# Redesigning a Nanobody Against Archaeal Pcc1, One Variant at a Time

The target is the transcription factor Pcc1 from Archaea, and the binder is a nanobody. Residues are numbered sequentially along each chain as shown.

Target sequence: MASCEARWVGERERAHALLSAIEADDPEMFTTELNELEDGQVELVVKVEGNSIPALQSTMDDLLACLAVAEASLDVIHD

Starting nanobody: DVQLVESGGGLVQPGGSLRLSCAASESISSSDDMAWYRQGPGEQRELVAVIPSENFTVYADSVKGRFTISRDNAKNMVYLLMSNLRPEDTAVYYCNRYRGEPWGQGTQVTVSS

Predicted structure:
């Protein structure tokens, strides 16, 4: 069993959009949390687990791809 | 292709700190997910940390709160600051793009009293 924790820091609106993109996937593989930081920033925490190192890496690949696409969409399309 | 050279390893006592450096021979793209891995004696290579961007970091649970990954794209460098080191952190540490190949020689970190 192996596990990782991803942390993304930024503005609340963007964090909620990223969280929504993750929840559209299979949430059984991800546990999410939003933490308030100073000055209106938030920290999105995503925990990733796998029964083996290859399984963990496969799930990490999906997470990284999901967040990259979601973030790129937010930069191009505001509304 | 890009060559990655790890440095900064050494022998340190439990509770100590080290900073590992990874120098790239060419520019590292801001879109490259850079990572640190490690392989202990008789163990499989495992992911330690990933840094897709300065605001986005990933840590193996075994090192979170103790290790900090960072990058300086202007200098083509990736760093791993290791604090509160434990004997189980003894390994060869490798820098690469996430799921990249080939591997460099790595840098040995030994934590022993």
């Amino acid at each position: 069993m192996a596990s990782c924790e991803a942390r993304w820091v930024g503005e609340r609106e963007r964090a909620h959009a990223l969280l929504s993109a993750i929840e559209a996937d299979d949430p059984e593989m991800f546990t999410t949390e939003l933490n308030e930081l100073e000055d209106g920033q938030v920290e999105l925490v995503v925990k990733v687990e796998g029964n083996s190192i290859p399984a963990l890496q496969s799930t990490m690949d999906d997470l990284l791809a999901c967040l990259a696409v979601a973030e790129a969409s937010l930069d191009v399309i505001h509304d | 292709d890009v060559q990655l050279v790890e440095s900064g390893g050494g022998l340190v006592q439990p509770g100590g700190s080290l900073r590992l450096s990874c120098a790239a021979s060419e520019s590292i793209s801001s879109s490259d997910d850079m990572a640190w891995y490690r392989q202990g004696p008789g163990e499989q290579r495992e992911l330690v940390a990933v840094i897709p961007s300065e605001n986005f970091t990933v840590y193996a649970d075994s090192v979170k709160g103790r290790f900090t990954i960072s990058r300086d794209n202007a200098k083509n460098m990736v760093y791993l600051l290791m604090s509160n080191l434990r004997p189980e952190d003894t390994a060869v540490y490798y820098c690469n793009r996430y799921r990249g190949e080939p591997w460099g020689q790595g840098t040995q970190v030994t934590v022993s009293s």

The structures and the effects on binding described here were all computed by a structure prediction model, so they are reasonable guesses, not measurements.

## 1. Asn55Asp and Tyr98Phe

With the starting nanobody as the template, this variant changed two loops. In CDR2, Asn55 formed a backbone-to-backbone hydrogen bond with the target's Val9. In CDR3, Tyr98 hydrogen-bonded to the target's Asp61 and packed against Asp61 and Leu64. The pair was predicted to impair binding, so the template stayed unchanged. Asp55 kept its backbone bond, while Phe98 still packed there and also reached Gln57 and Met60, but had no hydroxyl to bond with Asp61. That loss may have contributed, though the two substitutions were not separated.

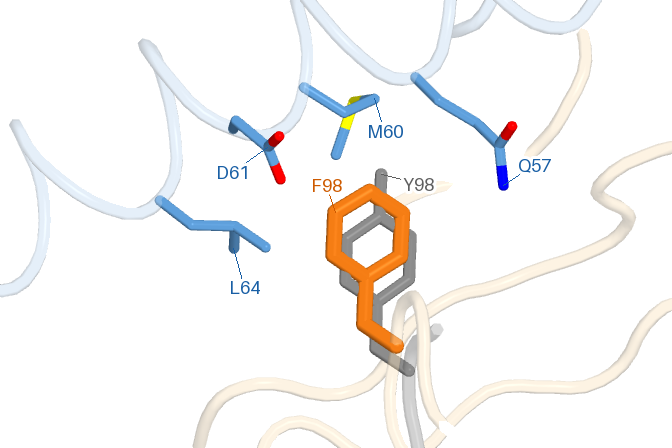
Tyr98Phe, with the old side chain in gray and the new one in orange, beside the target's Gln57, Met60, Asp61 and Leu64 in blue. Only one of the repeated predictions is pictured each time, with dashes for its possible hydrogen bonds; the text goes by what most predictions agree on, which may be fewer bonds.

## 2. Thr57Arg and Arg99Glu

Thr57, in CDR2, shared a backbone-to-backbone hydrogen bond with the target's Arg7. Arg99, in CDR3, formed a salt bridge with the target's Asp61 and a hydrogen bond with Gln57. Together, the substitutions scored below the template, which was kept. Arg57 retained the backbone bond, but Glu99 put a negative charge close to the negative Asp61. Repulsion there is a plausible cause, although placing Arg57 near the target's Arg7 may also have cost something.

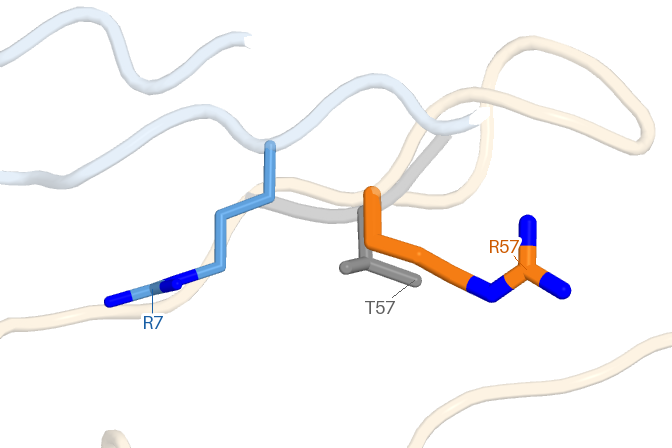
Thr57Arg beside the target's Arg7.

## 3. Asn55Ser and Glu101Gly

This variant returned to Asn55 and its backbone bond with Val9, and also changed Glu101, a CDR3 residue with no steady contact with the target. The predicted effect was strongly negative, and the template stood. Ser55 lost the backbone bond and only grazed Arg7, Trp8 and Val9. Losing that anchor probably hurt, but a share of the damage could belong to Glu101Gly.

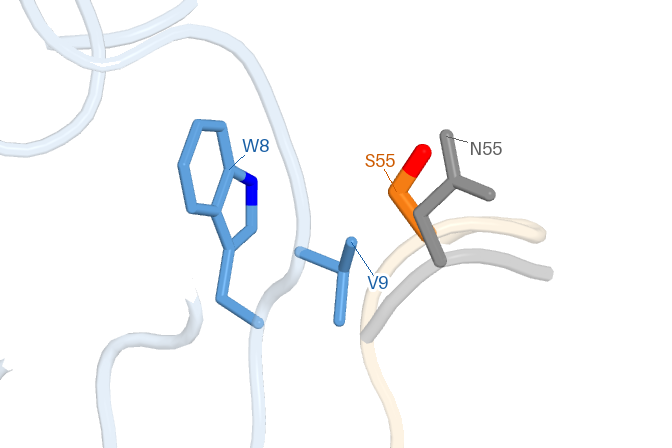
Asn55Ser beside the target's Trp8 and Val9.

## 4. Val58Tyr

Val58, in CDR2, packed its small, greasy side chain against the target's Ala6 and Met60. Replacing it with tyrosine was predicted to impair binding severely, so valine remained in the template. The model could no longer place the nanobody with confidence, which leaves no new contacts to interpret. The likeliest reason is size: tyrosine is much bulkier than valine and may not fit.

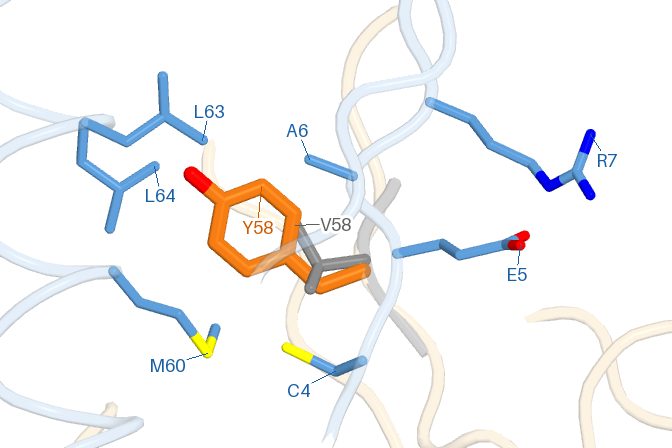
Val58Tyr among the target's Cys4, Glu5, Ala6, Arg7, Met60, Leu63 and Leu64.

## 5. Tyr59Ile and Tyr98Asp

Tyr59, near the end of CDR2, contributed a backbone-to-backbone hydrogen bond with the target's Glu5. Tyr98 again offered its hydrogen bond to Asp61 and its packing on Asp61 and Leu64. This variant scored about level with the template and was not carried forward. Ile59 kept the backbone bond, whereas Asp98 held no steady contact. Elsewhere, the nanobody's Leu47 and Val50 gained packing on Met60, and Val58 gained packing on Cys4. These greasy contacts may have offset the loss of Tyr98.

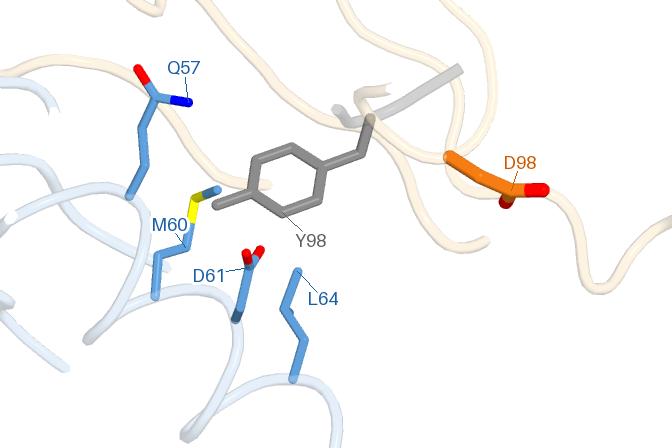
Tyr98Asp beside the target's Gln57, Met60, Asp61 and Leu64.

## 6. Tyr98Gln

Here Tyr98 was changed alone, replacing an aromatic side chain that both packed and hydrogen-bonded with one that is polar but has no ring. Binding was predicted to be far worse, and the template kept its tyrosine. No trustworthy placement of the nanobody emerged. Glutamine can still hydrogen-bond, so the missing aromatic surface is a reasonable suspect.

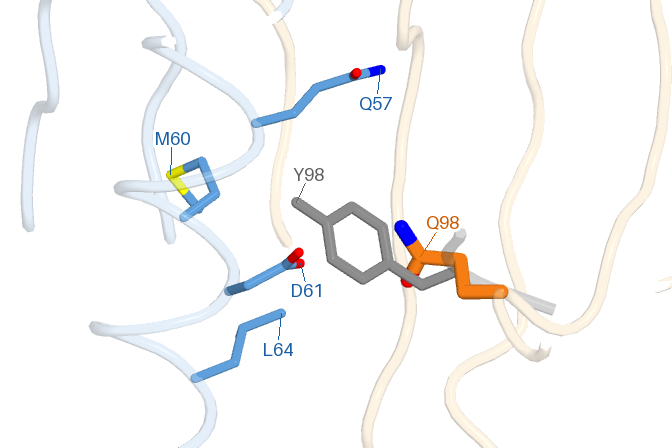
Tyr98Gln beside the target's Gln57, Met60, Asp61 and Leu64.

## 7. Tyr98Leu

Leucine posed the opposite question at the same position: it is greasy, but has neither a ring nor a hydroxyl to bond with Asp61. This substitution, too, scored far below the template and was dropped. The predicted placement was again unreliable. Grease alone did not appear to replace tyrosine's mix of aromatic surface and polar tip.

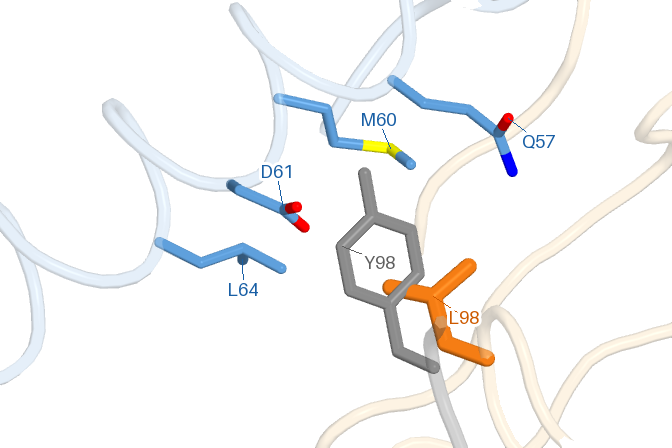
Tyr98Leu beside the target's Gln57, Met60, Asp61 and Leu64.

## 8. Phe56Arg

Phe56, in CDR2, packed against a greasy patch of the target made by Trp8, Leu64 and Leu67. Arginine brought a long, positively charged side chain to that spot. The predicted effect was strongly negative, leaving phenylalanine in place. The model lost confidence in how the two proteins fit together, probably because a charge is poorly suited to such oily surroundings.

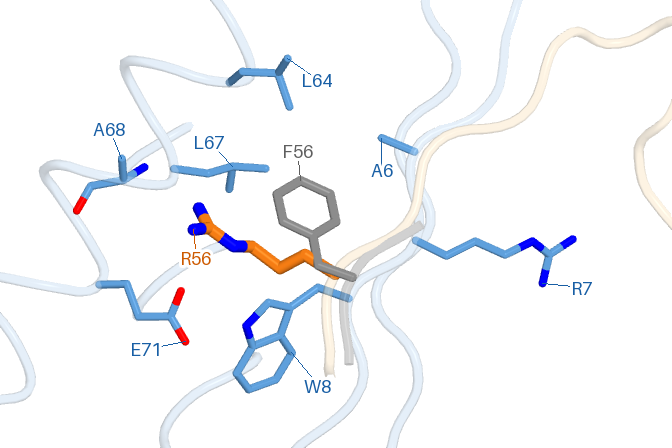
Phe56Arg among the target's Ala6, Arg7, Trp8, Leu64, Leu67, Ala68 and Glu71.

## 9. Tyr59Ser and Tyr98Phe

Tyr98Phe reappeared, this time paired with a small polar residue in place of Tyr59, whose recorded contact was the backbone bond with Glu5. The variant was predicted to impair binding, and the template was retained. Ser59 preserved the backbone bond. Phe98 packed on Met60, Asp61 and Leu64 but again lacked the hydrogen bond to Asp61. That fits a useful role for the tyrosine hydroxyl, without proving it in a paired change.

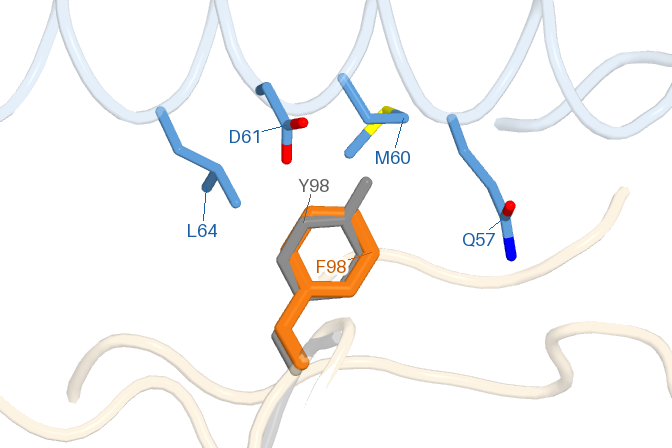
Tyr98Phe, from the variant with Tyr59Ser, beside the target's Gln57, Met60, Asp61 and Leu64.

## 10. Tyr59Glu and Tyr98Arg

Both tyrosines were now exchanged for charged residues, each with an opposite charge nearby on the target: Arg7 for Glu59 and Asp61 for Arg98. The result scored far below the template, which stayed as it was. Both salt bridges did form in the model, and Glu59 kept its backbone bond with Glu5. Arg98, however, no longer packed on Leu64. Lost aromatic packing may be part of the answer, but the contacts do not fully explain so large a drop.

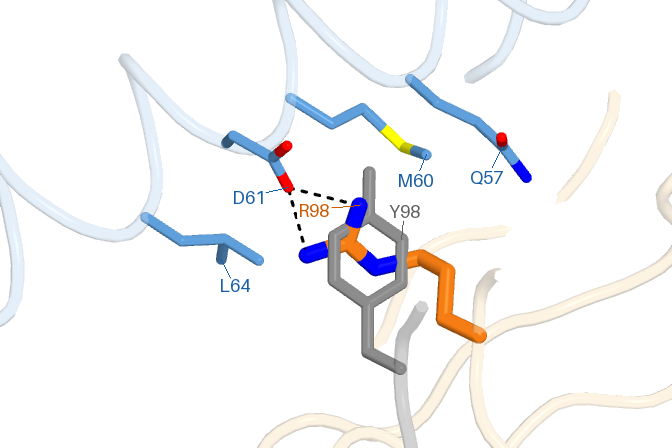
Tyr98Arg beside the target's Gln57, Met60, Asp61 and Leu64.

## 11. Asn55Gly and Glu101Gly

Asn55, with its backbone bond to Val9, was replaced by glycine, alongside the same Glu101Gly substitution seen earlier. Binding was predicted to be much weaker, and neither change was kept. No confident placement remained from which to read contacts. Glycine has no side chain and makes a loop more flexible, which may have loosened this stretch of CDR2, though Glu101Gly cannot be ruled out as a contributor.

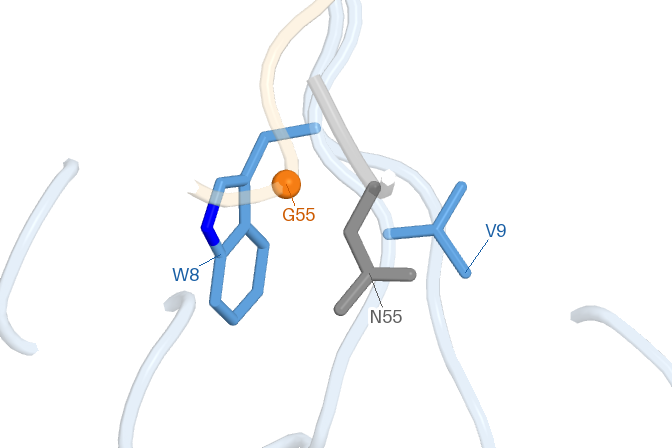
Asn55Gly beside the target's Trp8 and Val9.

## 12. Tyr59Asp

This variant isolated position 59, where the template's tyrosine met the target's Glu5 through its backbone. The substitution made practically no difference to predicted binding, and the template was left alone. Asp59 formed the same backbone bond. The side chain here seems to matter little, as might be expected when the recorded contact comes from the backbone.

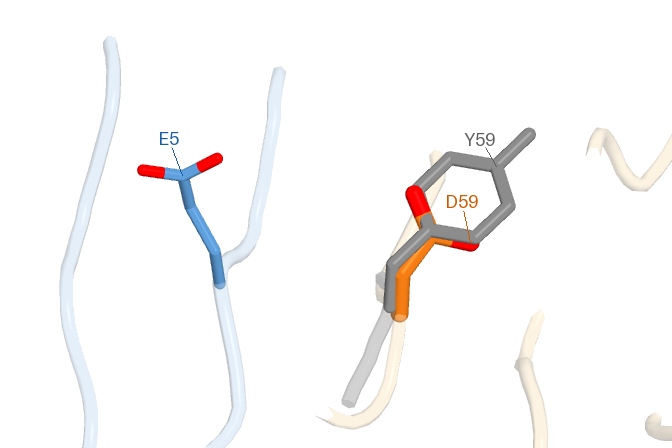
Tyr59Asp beside the target's Glu5.

## 13. Asp33Tyr and Asn55Gly

Asp33, in CDR1, only brushed the target's Leu64, while Asn55 held its backbone bond with Val9. The combination was predicted to impair binding, so both original residues stayed. Tyr33 did pack on Leu64, and Gly55 kept the backbone bond. The loss of asparagine's side chain may have outweighed the new aromatic contact, but the pair does not settle the matter.

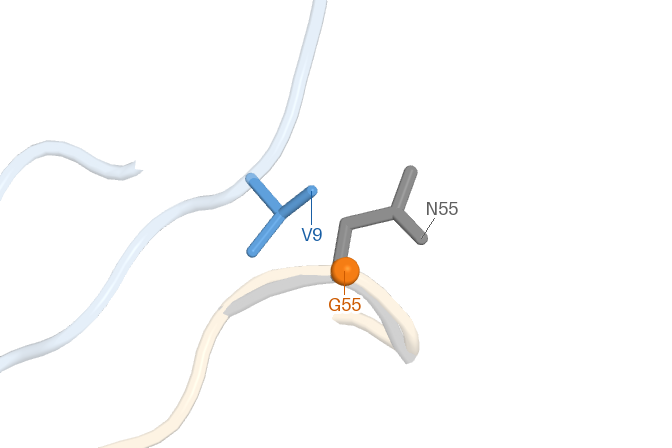
Asn55Gly, from the variant with Asp33Tyr, beside the target's Val9.

## 14. Thr57Ala

Thr57 was trimmed to alanine, removing its hydroxyl at a position that paired with Arg7 through the backbone. This scored below the template, which kept its threonine. The backbone bond survived, so the listed contacts do not explain the decline. Threonine generally favors extended strands more than alanine does, and that could be relevant.

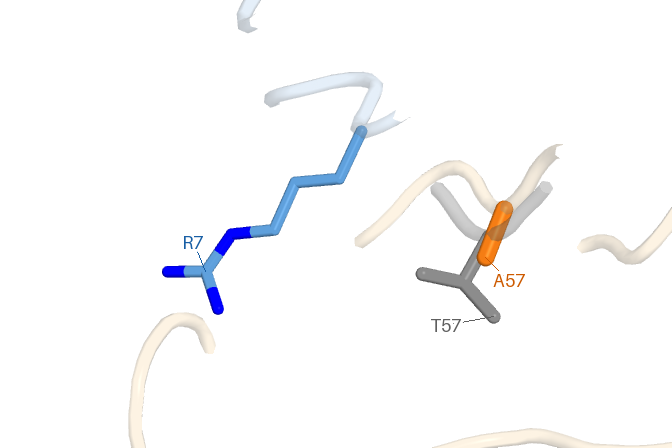
Thr57Ala beside the target's Arg7.

## 15. Pro52Leu

Pro52, in CDR2, made only slight contact with the target's Leu64. Leucine offered a longer, more flexible greasy side chain. The substitution was predicted to improve binding, and Leu52 was carried forward into a new template. It packed on Leu64, a match of greasy surfaces that probably accounts for at least some of the gain.

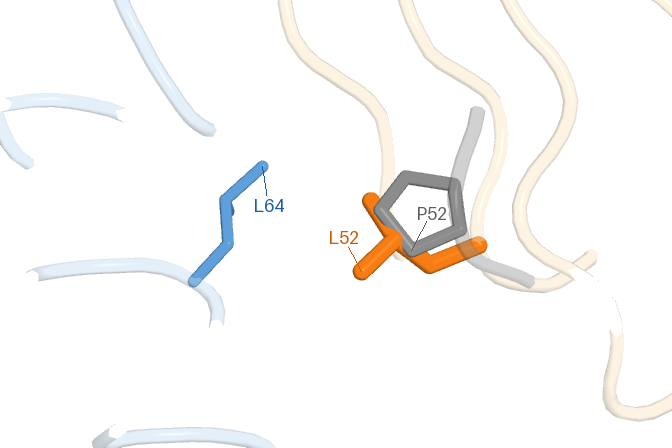
Pro52Leu beside the target's Leu64.

## 16. Asn55Ser

In the template with Leu52, Asn55 both packed on Val9 and shared the backbone bond with it. Serine was tested there alone. The predicted effect was strongly negative, and asparagine stayed. Ser55 kept the backbone bond but lost the packing. Other contacts appeared, including a salt bridge between the nanobody's Asp61 and the target's Lys47, and a hydrogen bond from Tyr98 to the backbone of Gln57, yet they did not make up the difference. Serine's shorter side chain is the likely weakness.

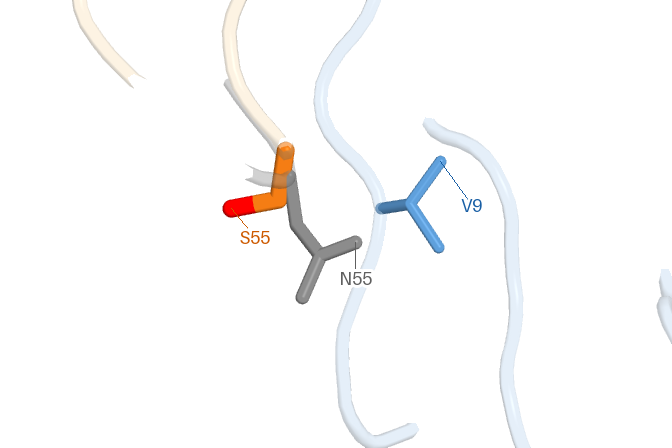
Asn55Ser, in the template with Leu52, beside the target's Val9.

## 17. Asn55Gly

Glycine was then tested alone at the same position, removing the side chain that packed on Val9. It scored far below the template, so Asn55 was retained once more. The model offered no dependable placement. With no other substitution involved, the drop points to a need for asparagine's side chain, possibly for contact, loop shape or both.

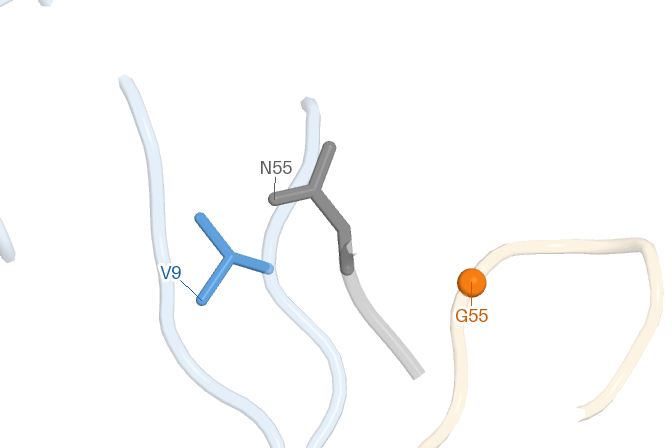
Asn55Gly, in the template with Leu52, beside the target's Val9.

## 18. Asp33Tyr and Ser53Arg

Neither Asp33 in CDR1 nor Ser53 in CDR2 held a steady contact in the template. This variant gave the first an aromatic ring and the second a positive charge. The pair was predicted to improve binding, and both substitutions joined Leu52 in the template. Tyr33 packed on Leu64 and Ala68 and hydrogen-bonded to the backbone of Leu64, while Arg53 formed a salt bridge with Glu71. Leu52 lost its packing on Leu64, but the new contacts plausibly more than compensated. Their separate contributions are unknown.

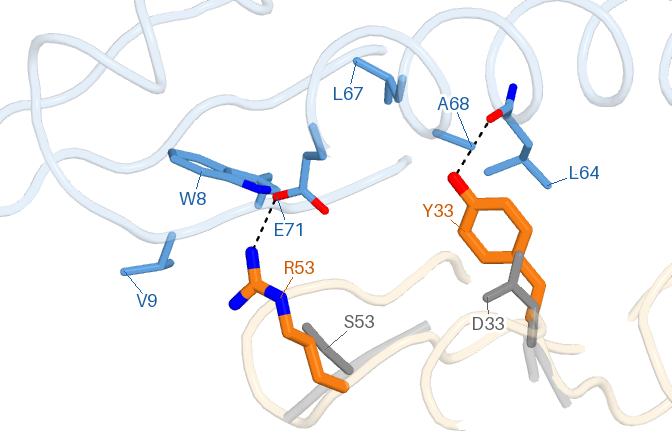
Asp33Tyr and Ser53Arg among the target's Trp8, Val9, Leu64, Leu67, Ala68 and Glu71.

## 19. Tyr59Ile and Arg99Ser

Tyr59 still held its backbone bond with Glu5, and Arg99 packed on and formed a salt bridge with the target's Asp61. The variant replaced them with a greasy residue and a small polar one. It scored above the template, so both substitutions were adopted. Ile59 kept the backbone bond, Ser99 exchanged the salt bridge for a hydrogen bond to Asp61, and Tyr98 gained packing on Met60. That extra packing may have helped, but the contacts do not clearly show why losing a salt bridge paid off.

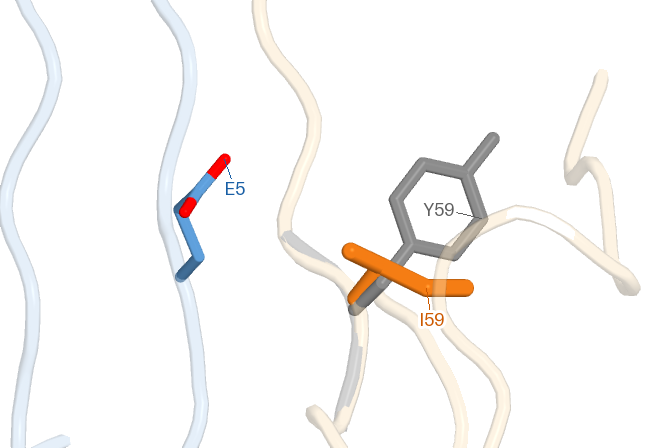
Tyr59Ile beside the target's Glu5.

## The best design

The overall best was this last variant, carrying Asp33Tyr, Pro52Leu, Ser53Arg, Tyr59Ile and Arg99Ser. It was predicted to bind far better than the starting nanobody, with a confidently modelled interface.

Final nanobody: DVQLVESGGGLVQPGGSLRLSCAASESISSSDYMAWYRQGPGEQRELVAVILRENFTVIADSVKGRFTISRDNAKNMVYLLMSNLRPEDTAVYYCNRYSGEPWGQGTQVTVSS

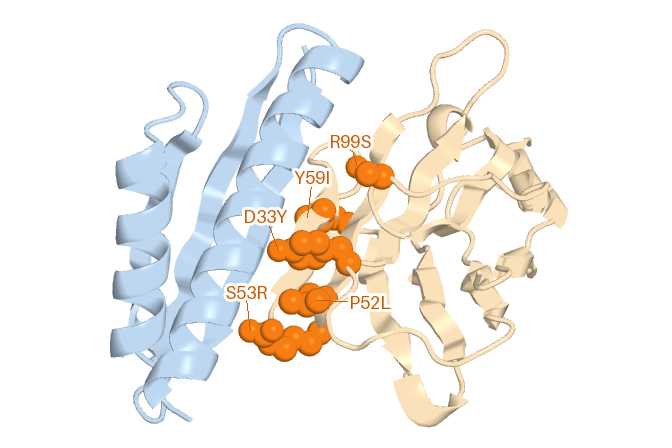
The whole final complex, with the target in pale blue, the nanobody in pale orange and the side chains that differ from the start as orange spheres.

## What this target wants from a binder

The predictions favor a CDR2 that runs along the target's strand from Ser3 to Val9, held by backbone hydrogen bonds, with side chains reaching the neighboring helices. Keeping those bonds is not enough. Position 55 favors asparagine: serine and glycine each scored far worse when tested alone. Threonine is favored over alanine at 57, for reasons the contacts leave open.

The greasy patch around Trp8, Leu64 and Leu67 calls for an aromatic residue at 56, where arginine fared very poorly. Position 58 favors compact, greasy valine over bulky tyrosine. Leucine at 52 was predicted to help on its own, even though its packing on Leu64 did not persist in the later template.

At 98, tyrosine is the safest choice, combining a ring with a hydrogen bond to the target's Asp61. Glutamine and leucine failed badly alone, and phenylalanine appeared only in weaker pairs. Aspartate, paired with Ile59, came out level, so the rule is not absolute.

Near the edge of the site, the predictions favor tyrosine at 33 together with arginine at 53, which can meet Glu71. Position 59 is tolerant, since aspartate alone changed little. Serine at 99 is supported only alongside Ile59, while a negative charge there, close to Asp61, looks unwise. Above all, the predictions advise against putting charge into the greasy patch, trimming Asn55, or counting on new salt bridges to replace well-packed aromatic rings.